Tuning a nanobody against a Sphingobacterium polyketide cyclase/dehydrase

A helical phenylalanine, touched by both CDR1 and CDR2 of the starting nanobody, is the landmark of this largely hydrophobic site. The target is a Sphingobacterium protein of the polyketide cyclase/dehydrase and lipid transport family, possibly a single domain of it. All structures and outcomes here are computed, and nothing is measured.

Target: MIYIKLYAVFTRYLWYMKKVHIAFETIIEASVEQVWTVLSDFDCYPEWSPTVKRFSEQPQVGQSVKVRLEQPGGMGITMKPKILKLEPLSEIRWRGILGIKGLFDGEHYFLLEPLGKGQTRFIQGEYFSGLLVPFFRNMIEGNTSKGFKLFNNALKERAEAYK

Starting nanobody: QVQLVESGGGSVQPGGSLRLSCVVSGYTNSRLYIGWFRQVPGKGLEWVSGIIREDGTTYYADSVKGRFTISQDNAKNTVYLQMNSLKPEDTAMYYCAAYVLNLRTGGMGDYWGKGTQVTVSS

In silico complex, binder last:
Amino acid sequence: MIYIKLYAVFTRYLWYMKKVHIAFETIIEASVEQVWTVLSDFDCYPEWSPTVKRFSEQPQVGQSVKVRLEQPGGMGITMKPKILKLEPLSEIRWRGILGIKGLFDGEHYFLLEPLGKGQTRFIQGEYFSGLLVPFFRNMIEGNTSKGFKLFNNALKERAEAYK
Amino acid sequence: QVQLVESGGGSVQPGGSLRLSCVVSGYTNSRLYIGWFRQVPGKGLEWVSGIIREDGTTYYADSVKGRFTISQDNAKNTVYLQMNSLKPEDTAMYYCAAYVLNLRTGGMGDYWGKGTQVTVSS
């Protein structure tokens, strides 16, 4: 009885261990309009972003675009995520895969929330899913998370410089 | 650069057996997942089986469980796929691939071999 319940919960828990979510919030002392102007100026990312370096073309919802990604201490990688959302003043979201769908997939997002008094709450996050999530967990919690924090700080500095 | 070379493909009758080999080279300070994938012309890639080389943990697609066995010989940097009870539906180009996590840098990537053909026909 208890063993049967625990086995069922344990099996479902093992399934959830193949999904990881990370998210990092930064309060930016700039209006949501000013933060969005920096975030949506995709051609200028190489000037300020330490991690999301370059888009091959202007992102459009429903289409894939090549994105050059780099992280601290590591080699970069070029992904071709599909753009899911591109909502002015609010959200950018895309989904990518490494190799084949279902092994290591990521849904990456940027969220903006106006806080008043010329402030914006900015959140960068990602949902990782697939069979290989446990294999990559240390990277996700380490260099990937460090990269998200560096991105957020760089966005903050650039957006605040346009006061 | 990580390189993978497959071998061992060929033609067999239904119910026959083949063993595929994948020789892996060109990595340092890394964790590796080695997977076998297959593709029928005009269809997408299908994941078949995989192994984490560091600890020997194995994975199988439902369609091959009980018929295929993945294994490794670390001294030879080789991963094997033993394919028993082969069916016509197993006919495909078989690829090995490495999903790599560099432990020094945290860098990651996926690397693919050129494939080996398996044909199962009466």

Numbering is sequential along each chain, with no antibody scheme. That phenylalanine is the target's Phe135. Substitutions are always in the binder, and each variant is built on and compared with the best design so far.

1. Gly107 to Thr alters a CDR3 residue with no steady target contact. The resulting binder is predicted to be looser than the starting design, which stays. No reliable pose emerges, so contacts cannot explain the loss, though replacing glycine may restrict the loop's shape.

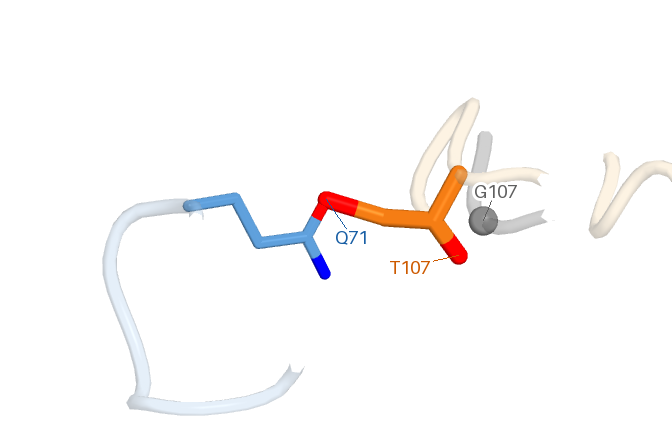
Gly107 to Thr near the target's Gln71, with the old side chain gray, the new one orange and target residues blue. In every panel, a dashed line is a polar contact in that particular model; only those that persist from model to model count as bonds in the text.

2. This variant combines Glu54 to Asp in CDR2 with Asn102 to Asp, Gly106 to Asn and Gly107 to Thr in CDR3. Only Gly106 reaches the target, grazing Gln71, Met139 and Asn143. The predicted verdict is stabilizing for binding, and all four are carried forward. Asn106 hydrogen-bonds to the backbone of the target's Asn138 and Met139, Thr107 packs against its Gln71 and Gly74, and the binder's Met108 gains a backbone hydrogen bond to that glutamine. Neither new aspartate makes steady contact. No single substitution can take the credit, but Thr107 apparently depends on its context.

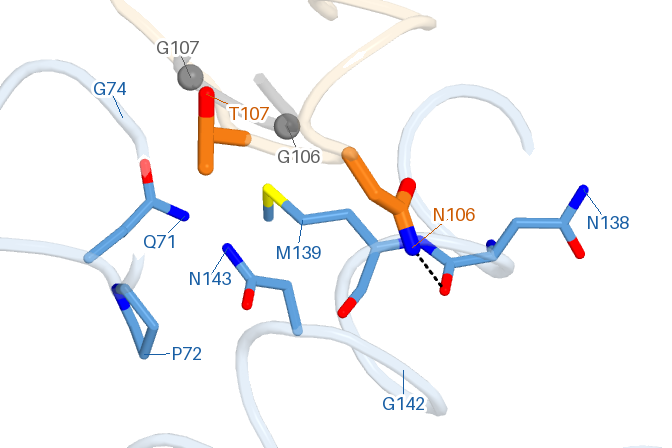
Gly106 to Asn and Gly107 to Thr, with target residues including Gln71, Gly74, Asn138 and Met139.

3. Next come Tyr33 to Phe, Tyr99 to Leu, Asn106 to Gly and Met108 to Gly. On the target, Tyr33 of CDR1 touches Leu103, Leu132 and Phe135; Tyr99 of CDR3 touches Leu98, Leu103, Leu132 and Phe136; Asn106 holds Asn138 and Met139; and Met108 touches Gln71, Phe104, Phe136 and Met139. The set is predicted to be strongly detrimental and is dropped. The model cannot place the binder confidently. Trimming so many contacting side chains is a plausible cause, with no one culprit identifiable.

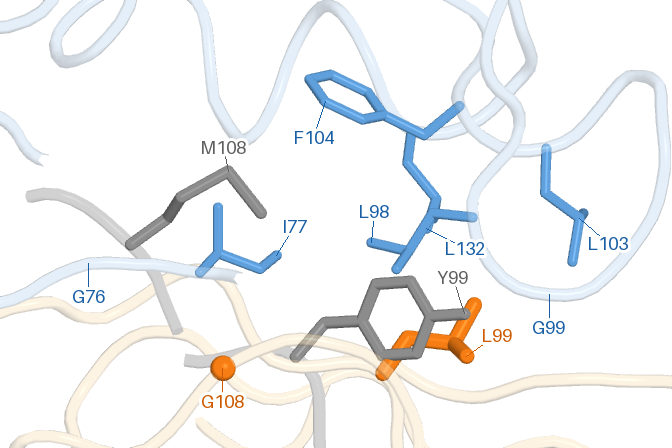
Tyr99 to Leu and Met108 to Gly, with target residues including Leu98, Leu103, Phe104 and Leu132.

4. Asn106 to His replaces the amide that bonds to the backbone of the target's Asn138 and Met139. Relative to the best design so far, it seems to disfavor complex formation in the model, so Asn stays. His106 only rests against the target's Asn143. The larger ring probably cannot reproduce the amide's hydrogen-bond geometry along this helix.

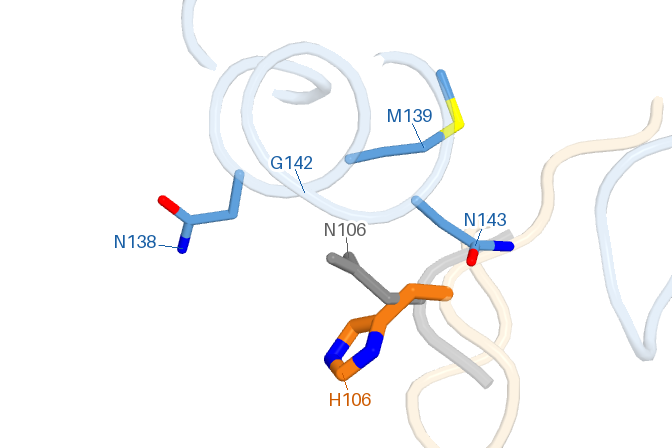
Asn106 to His beside the target's Asn138, Met139, Gly142 and Asn143.

5. Tyr99 to Leu is now tried alone. The tyrosine hydrogen-bonds to the backbone of the target's Leu98 and packs against Leu98, Leu103, Leu132 and Phe136. The variant is predicted to be sharply affinity-lowering and is discarded. It has no dependable pose. Leucine is hydrophobic too, but presumably misses the ring's reach and the hydroxyl.

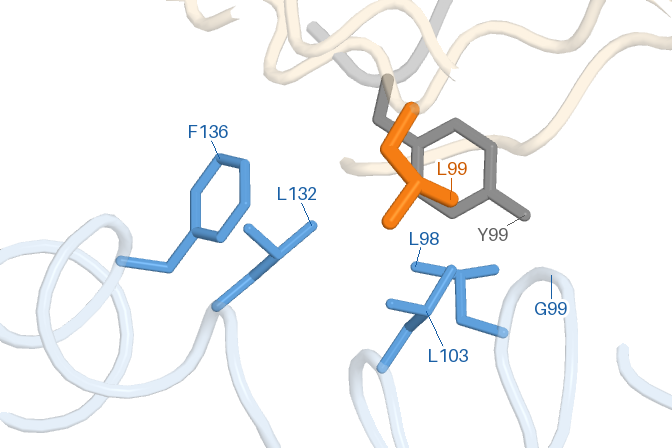
Tyr99 to Leu among the target's Leu98, Leu103, Leu132 and Phe136.

6. Tyr99 to Trp puts a bigger aromatic into the same leucine-rich patch, in place of the ring that bonds to the target's Leu98. As far as predicted binding goes, it is highly detrimental, and Tyr stays. Again the placement is uncertain. Aromatic character seems insufficient, perhaps because the indole differs in both shape and donor position.

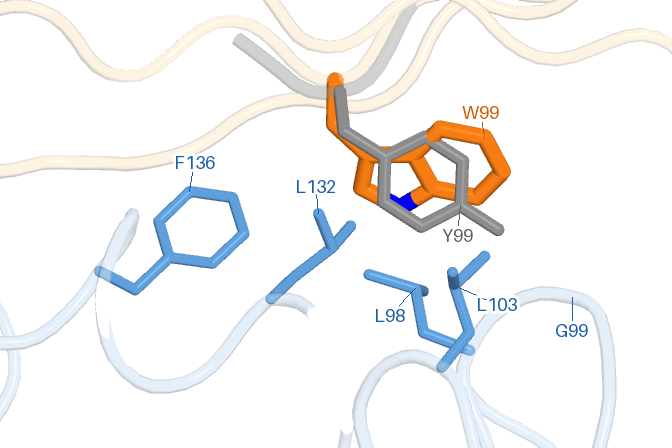
Tyr99 to Trp, laid onto the earlier pose, with the target's Leu98, Leu103, Leu132 and Phe136.

7. Arg31 to Ser, Leu32 to Ile and Tyr33 to Ala in CDR1 accompany Tyr99 to His. Arg31 and Tyr33 lie against the target's Phe135, Leu32 just brushes it, and Tyr99 spans the patch from Leu98 to Phe136. The resulting binder is expected to be far looser and is set aside. No convincing complex forms in the model. Smaller side chains probably leave hydrophobic surface uncovered, but the effects cannot be separated.

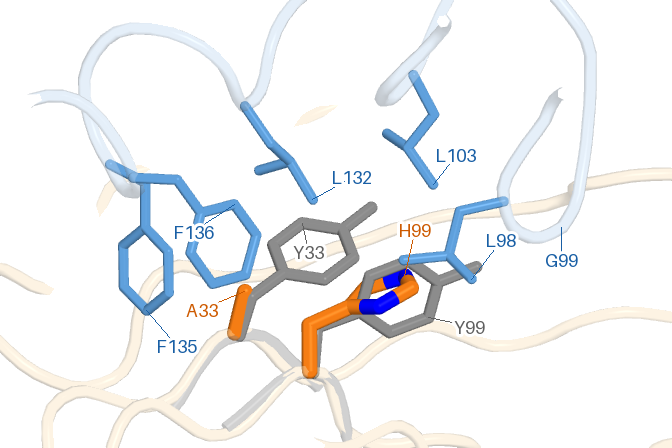
Tyr99 to His and Tyr33 to Ala, laid onto the earlier pose, with the target's Leu98, Leu132, Phe135 and Phe136.

8. Val100 to Ile enlarges a CDR3 residue that only skims the target's Phe136. The computed verdict is destabilizing for binding, so Val remains. Ile100 makes the same marginal contact, and the interface offers no explanation for the loss.

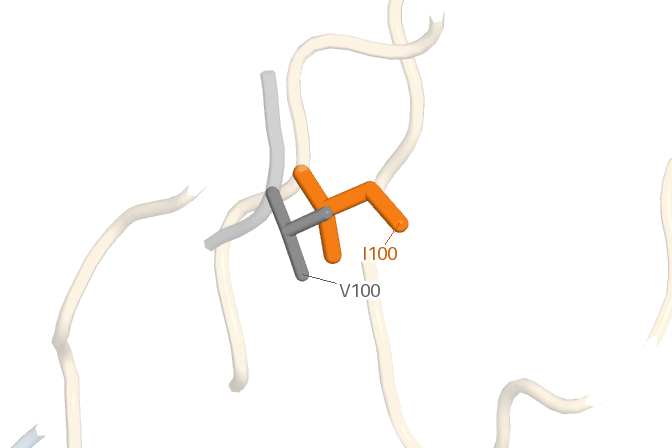
Val100 to Ile, with no target residue close enough to draw.

9. Asp55 to Thr removes a charge in CDR2, at a position without steady target contact. The predicted effect is beneficial, and this becomes the best design so far. Thr55 does not engage the target either. Elsewhere, the binder's Trp112 picks up the target's Gly99, while Asn106 loses its bond to the target's Met139 backbone. Any benefit is presumably indirect.

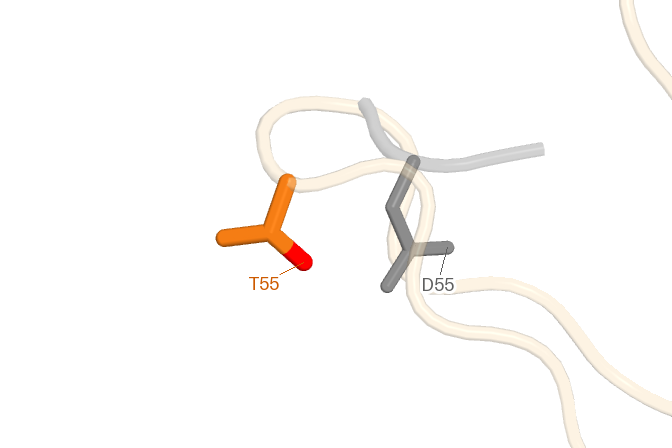
Asp55 to Thr, with no target residue near enough to show.

10. Thr107 to Asn changes the residue nestled against the target's loop at Gln71 and Gly74. In the model it seems to strongly disfavor complex formation, and Thr is retained. Asn107 does form hydrogen bonds, to the target's Pro72 backbone and Asn143. However, packing on the target's Gln71 disappears, along with the Met108 backbone bond to it and the binder's Thr105 contact with Gly73. New hydrogen bonds may not repay a disturbed loop fit.

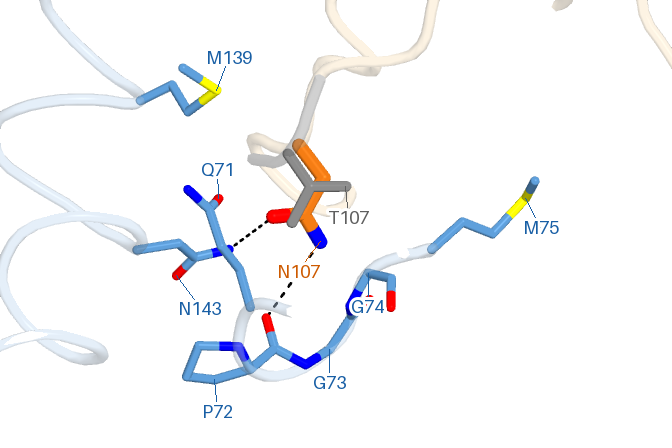
Thr107 to Asn, with target residues including Gln71, Pro72, Gly74 and Asn143.

11. Tyr99 to Leu returns on the Thr55 background, where the tyrosine bonds to the backbone of the target's Leu98 and Gly99 and packs in its usual patch. The prediction marks it as greatly affinity-lowering, so it is not kept. This time there is a pose to inspect: Leu99 still touches the target's Leu98 and Phe136, but loses Leu103, Leu132 and the hydrogen bonds. That supports the idea that the position needs both reach and a well-placed donor.

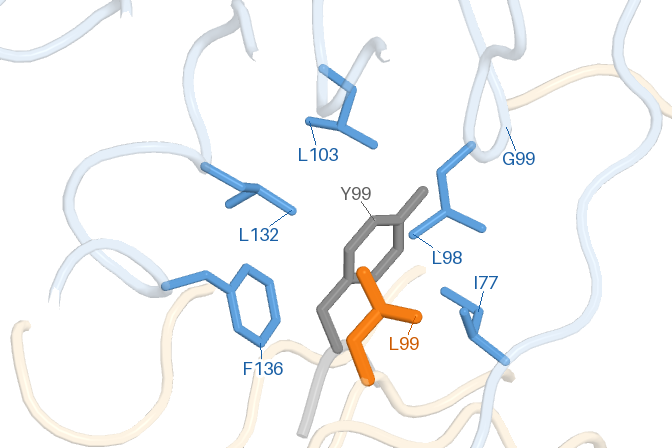
Tyr99 to Leu, with target residues including Leu98, Gly99, Leu103 and Phe136.

12. Tyr59 to Gln in CDR2 joins Tyr99 to Val, Leu101 to Met and Met108 to Ile. On the target, Tyr59 touches Leu131, Tyr99 bonds to Leu98 and Gly99, Leu101 covers Phe135 and Phe136, and Met108 reaches Gln71, Leu98, Phe104, Phe136 and Met139. For predicted binding the combination is very detrimental, and it is dropped. The pose shifts. Gln59 bonds to the target's Leu131 backbone and Met101 keeps both phenylalanines, but Val99 retains only Leu132 and Phe136, and Ile108 only Phe136 and Met139. The shorter, branched side chains may be unable to span the patch, though neither is tested alone.

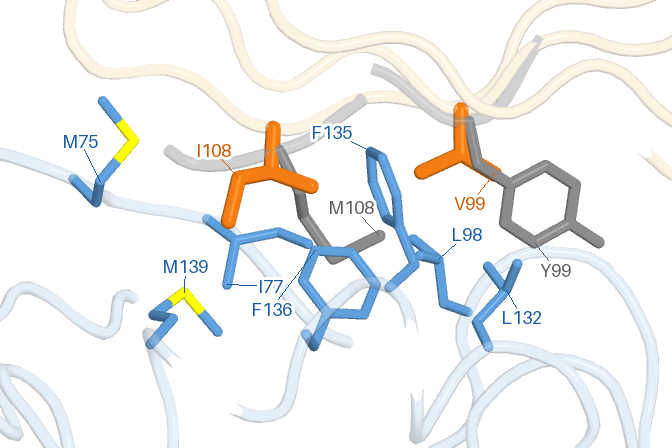
Met108 to Ile and Tyr99 to Val, with the old binder laid onto the new pose beside the target's Leu98, Leu132, Phe136 and Met139.

13. Here the substitutions are Tyr33 to Ser, Tyr99 to Phe, Asn106 to His and Gly109 to Tyr. Both existing tyrosines touch the target's Leu103 and Leu132, Asn106 bonds to its Asn138, and Gly109 grazes its Ile77. The resulting binder is predicted to be much looser and goes no further. Its pose is unresolved. His106 has already cost something alone, so this cannot tell us what the Tyr99 hydroxyl is worth.

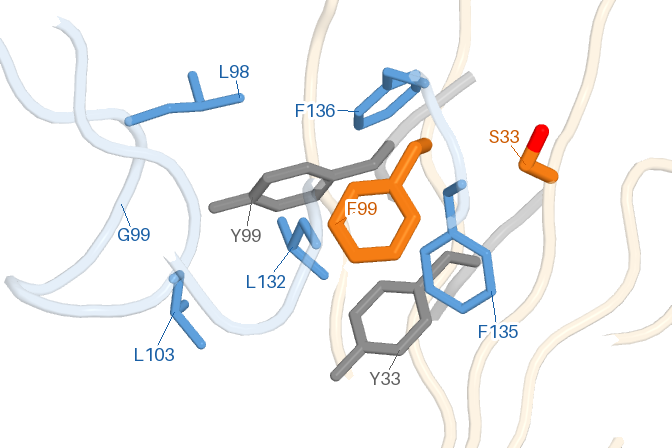
Tyr99 to Phe and Tyr33 to Ser, with the target's Leu98, Leu103, Leu132 and Phe135.

14. Met108 to Tyr replaces a flexible side chain lying among the target's Leu98, Phe104, Phe136 and Met139. The computed verdict is severely destabilizing for binding, and Met stays. Tyr108 reaches the target's Ile77 but gives up Phe104 and the backbone bond to Gln71, and the neighboring Thr105 and Thr107 also lose contacts. A rigid ring probably pushes this part of CDR3 out of place.

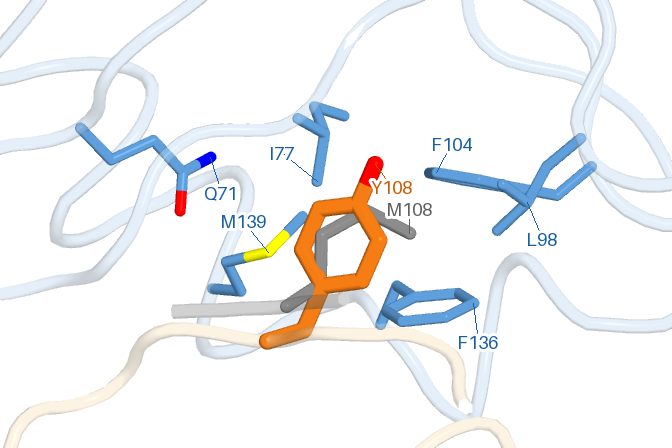
Met108 to Tyr among the target's Gln71, Ile77, Leu98, Phe104, Phe136 and Met139.

15. Asp110 to Leu changes a CDR3 residue that sits against the target's Leu98. It is predicted to be strongly beneficial and becomes the best design so far. Leu110 touches the same residue, and the binder's framework Trp47 gains the target's Leu103, while a few other contacts lapse. The likely reason is chemical matching: a carboxylate pays to shed water against a leucine, whereas another leucine buries well there.

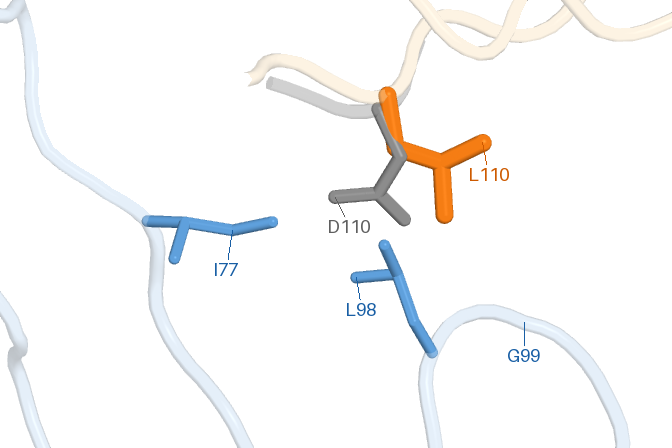
Asp110 to Leu beside the target's Ile77, Leu98 and Gly99.

16. Tyr99 to Arg swaps the ring that bridges the target's Leu98, Leu103, Leu132 and Phe136 for a long, charged side chain. It seems to heavily disfavor the modelled complex and is rejected. No trustworthy pose results. Arginine can donate hydrogen bonds, but its charge would probably be costly in such nonpolar surroundings.

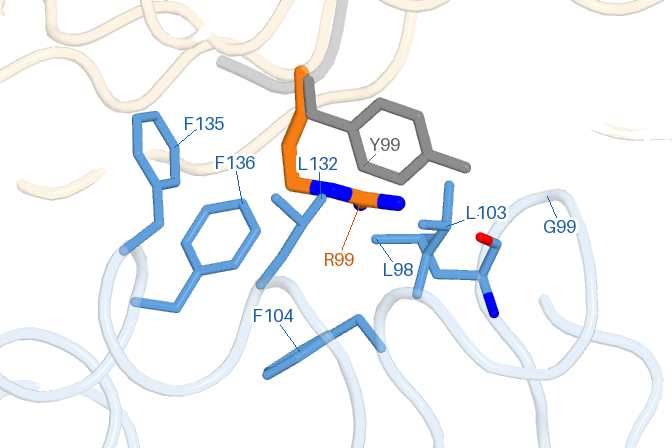
Tyr99 to Arg, laid onto the earlier pose, with the target's Leu98, Leu103, Leu132 and Phe136.

17. Met108 to Arg alters the side chain packed against the target's Phe104, Phe136 and Met139. The variant is predicted to be sharply affinity-lowering, so Met is kept. The binder again has no settled placement. Arginine is flexible like methionine, which suggests that nonpolar character matters here as well as shape.

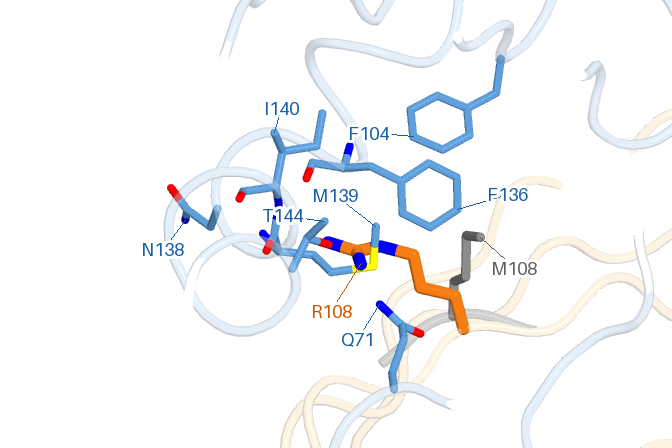
Met108 to Arg, laid onto the earlier pose, with the target's Gln71, Phe104, Phe136 and Met139.

The overall best is variant 15, which carries Glu54 to Asp, Asp55 to Thr, Asn102 to Asp, Gly106 to Asn, Gly107 to Thr and Asp110 to Leu. It is predicted to bind far better than the start, with a confidently modelled interface.

Final nanobody: QVQLVESGGGSVQPGGSLRLSCVVSGYTNSRLYIGWFRQVPGKGLEWVSGIIRDTGTTYYADSVKGRFTISQDNAKNTVYLQMNSLKPEDTAMYYCAAYVLDLRTNTMGLYWGKGTQVTVSS

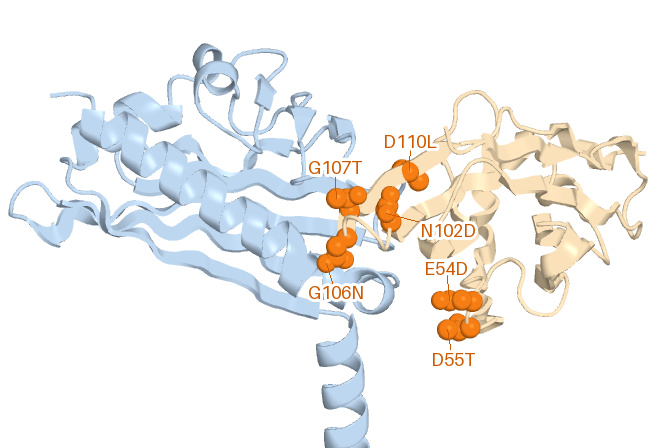
The whole final complex, with the target pale blue, the binder pale orange and side chains that differ from the start as orange spheres.

The predictions favor a binder that covers this target's hydrophobic patch with closely fitted CDR3 side chains. Position 99 wants tyrosine, spanning the target's Leu98, Leu103, Leu132 and Phe136 while bonding to the Leu98 backbone. Position 108 wants flexible, nonpolar methionine against the target's Phe104, Phe136 and Met139, and position 110 prefers leucine to aspartate beside its Leu98. At the polar edge, the models favor Asn106 against the helix at the target's Asn138 and, in that setting, Thr107 against its Gln71 and Gly74.

Around this core, the binder's Arg31, Tyr33, Ile52 and Leu101 cover the target's Phe135, while Phe37, Trp47 and Tyr59 together cover its Ile100, Leu103 and Leu131, though none is tested singly. The predictions argue against charge in the hydrophobic patch, against shrinking or enlarging Tyr99, against a rigid ring at 108, and against adding hydrogen bonds at the expense of the loop's existing fit.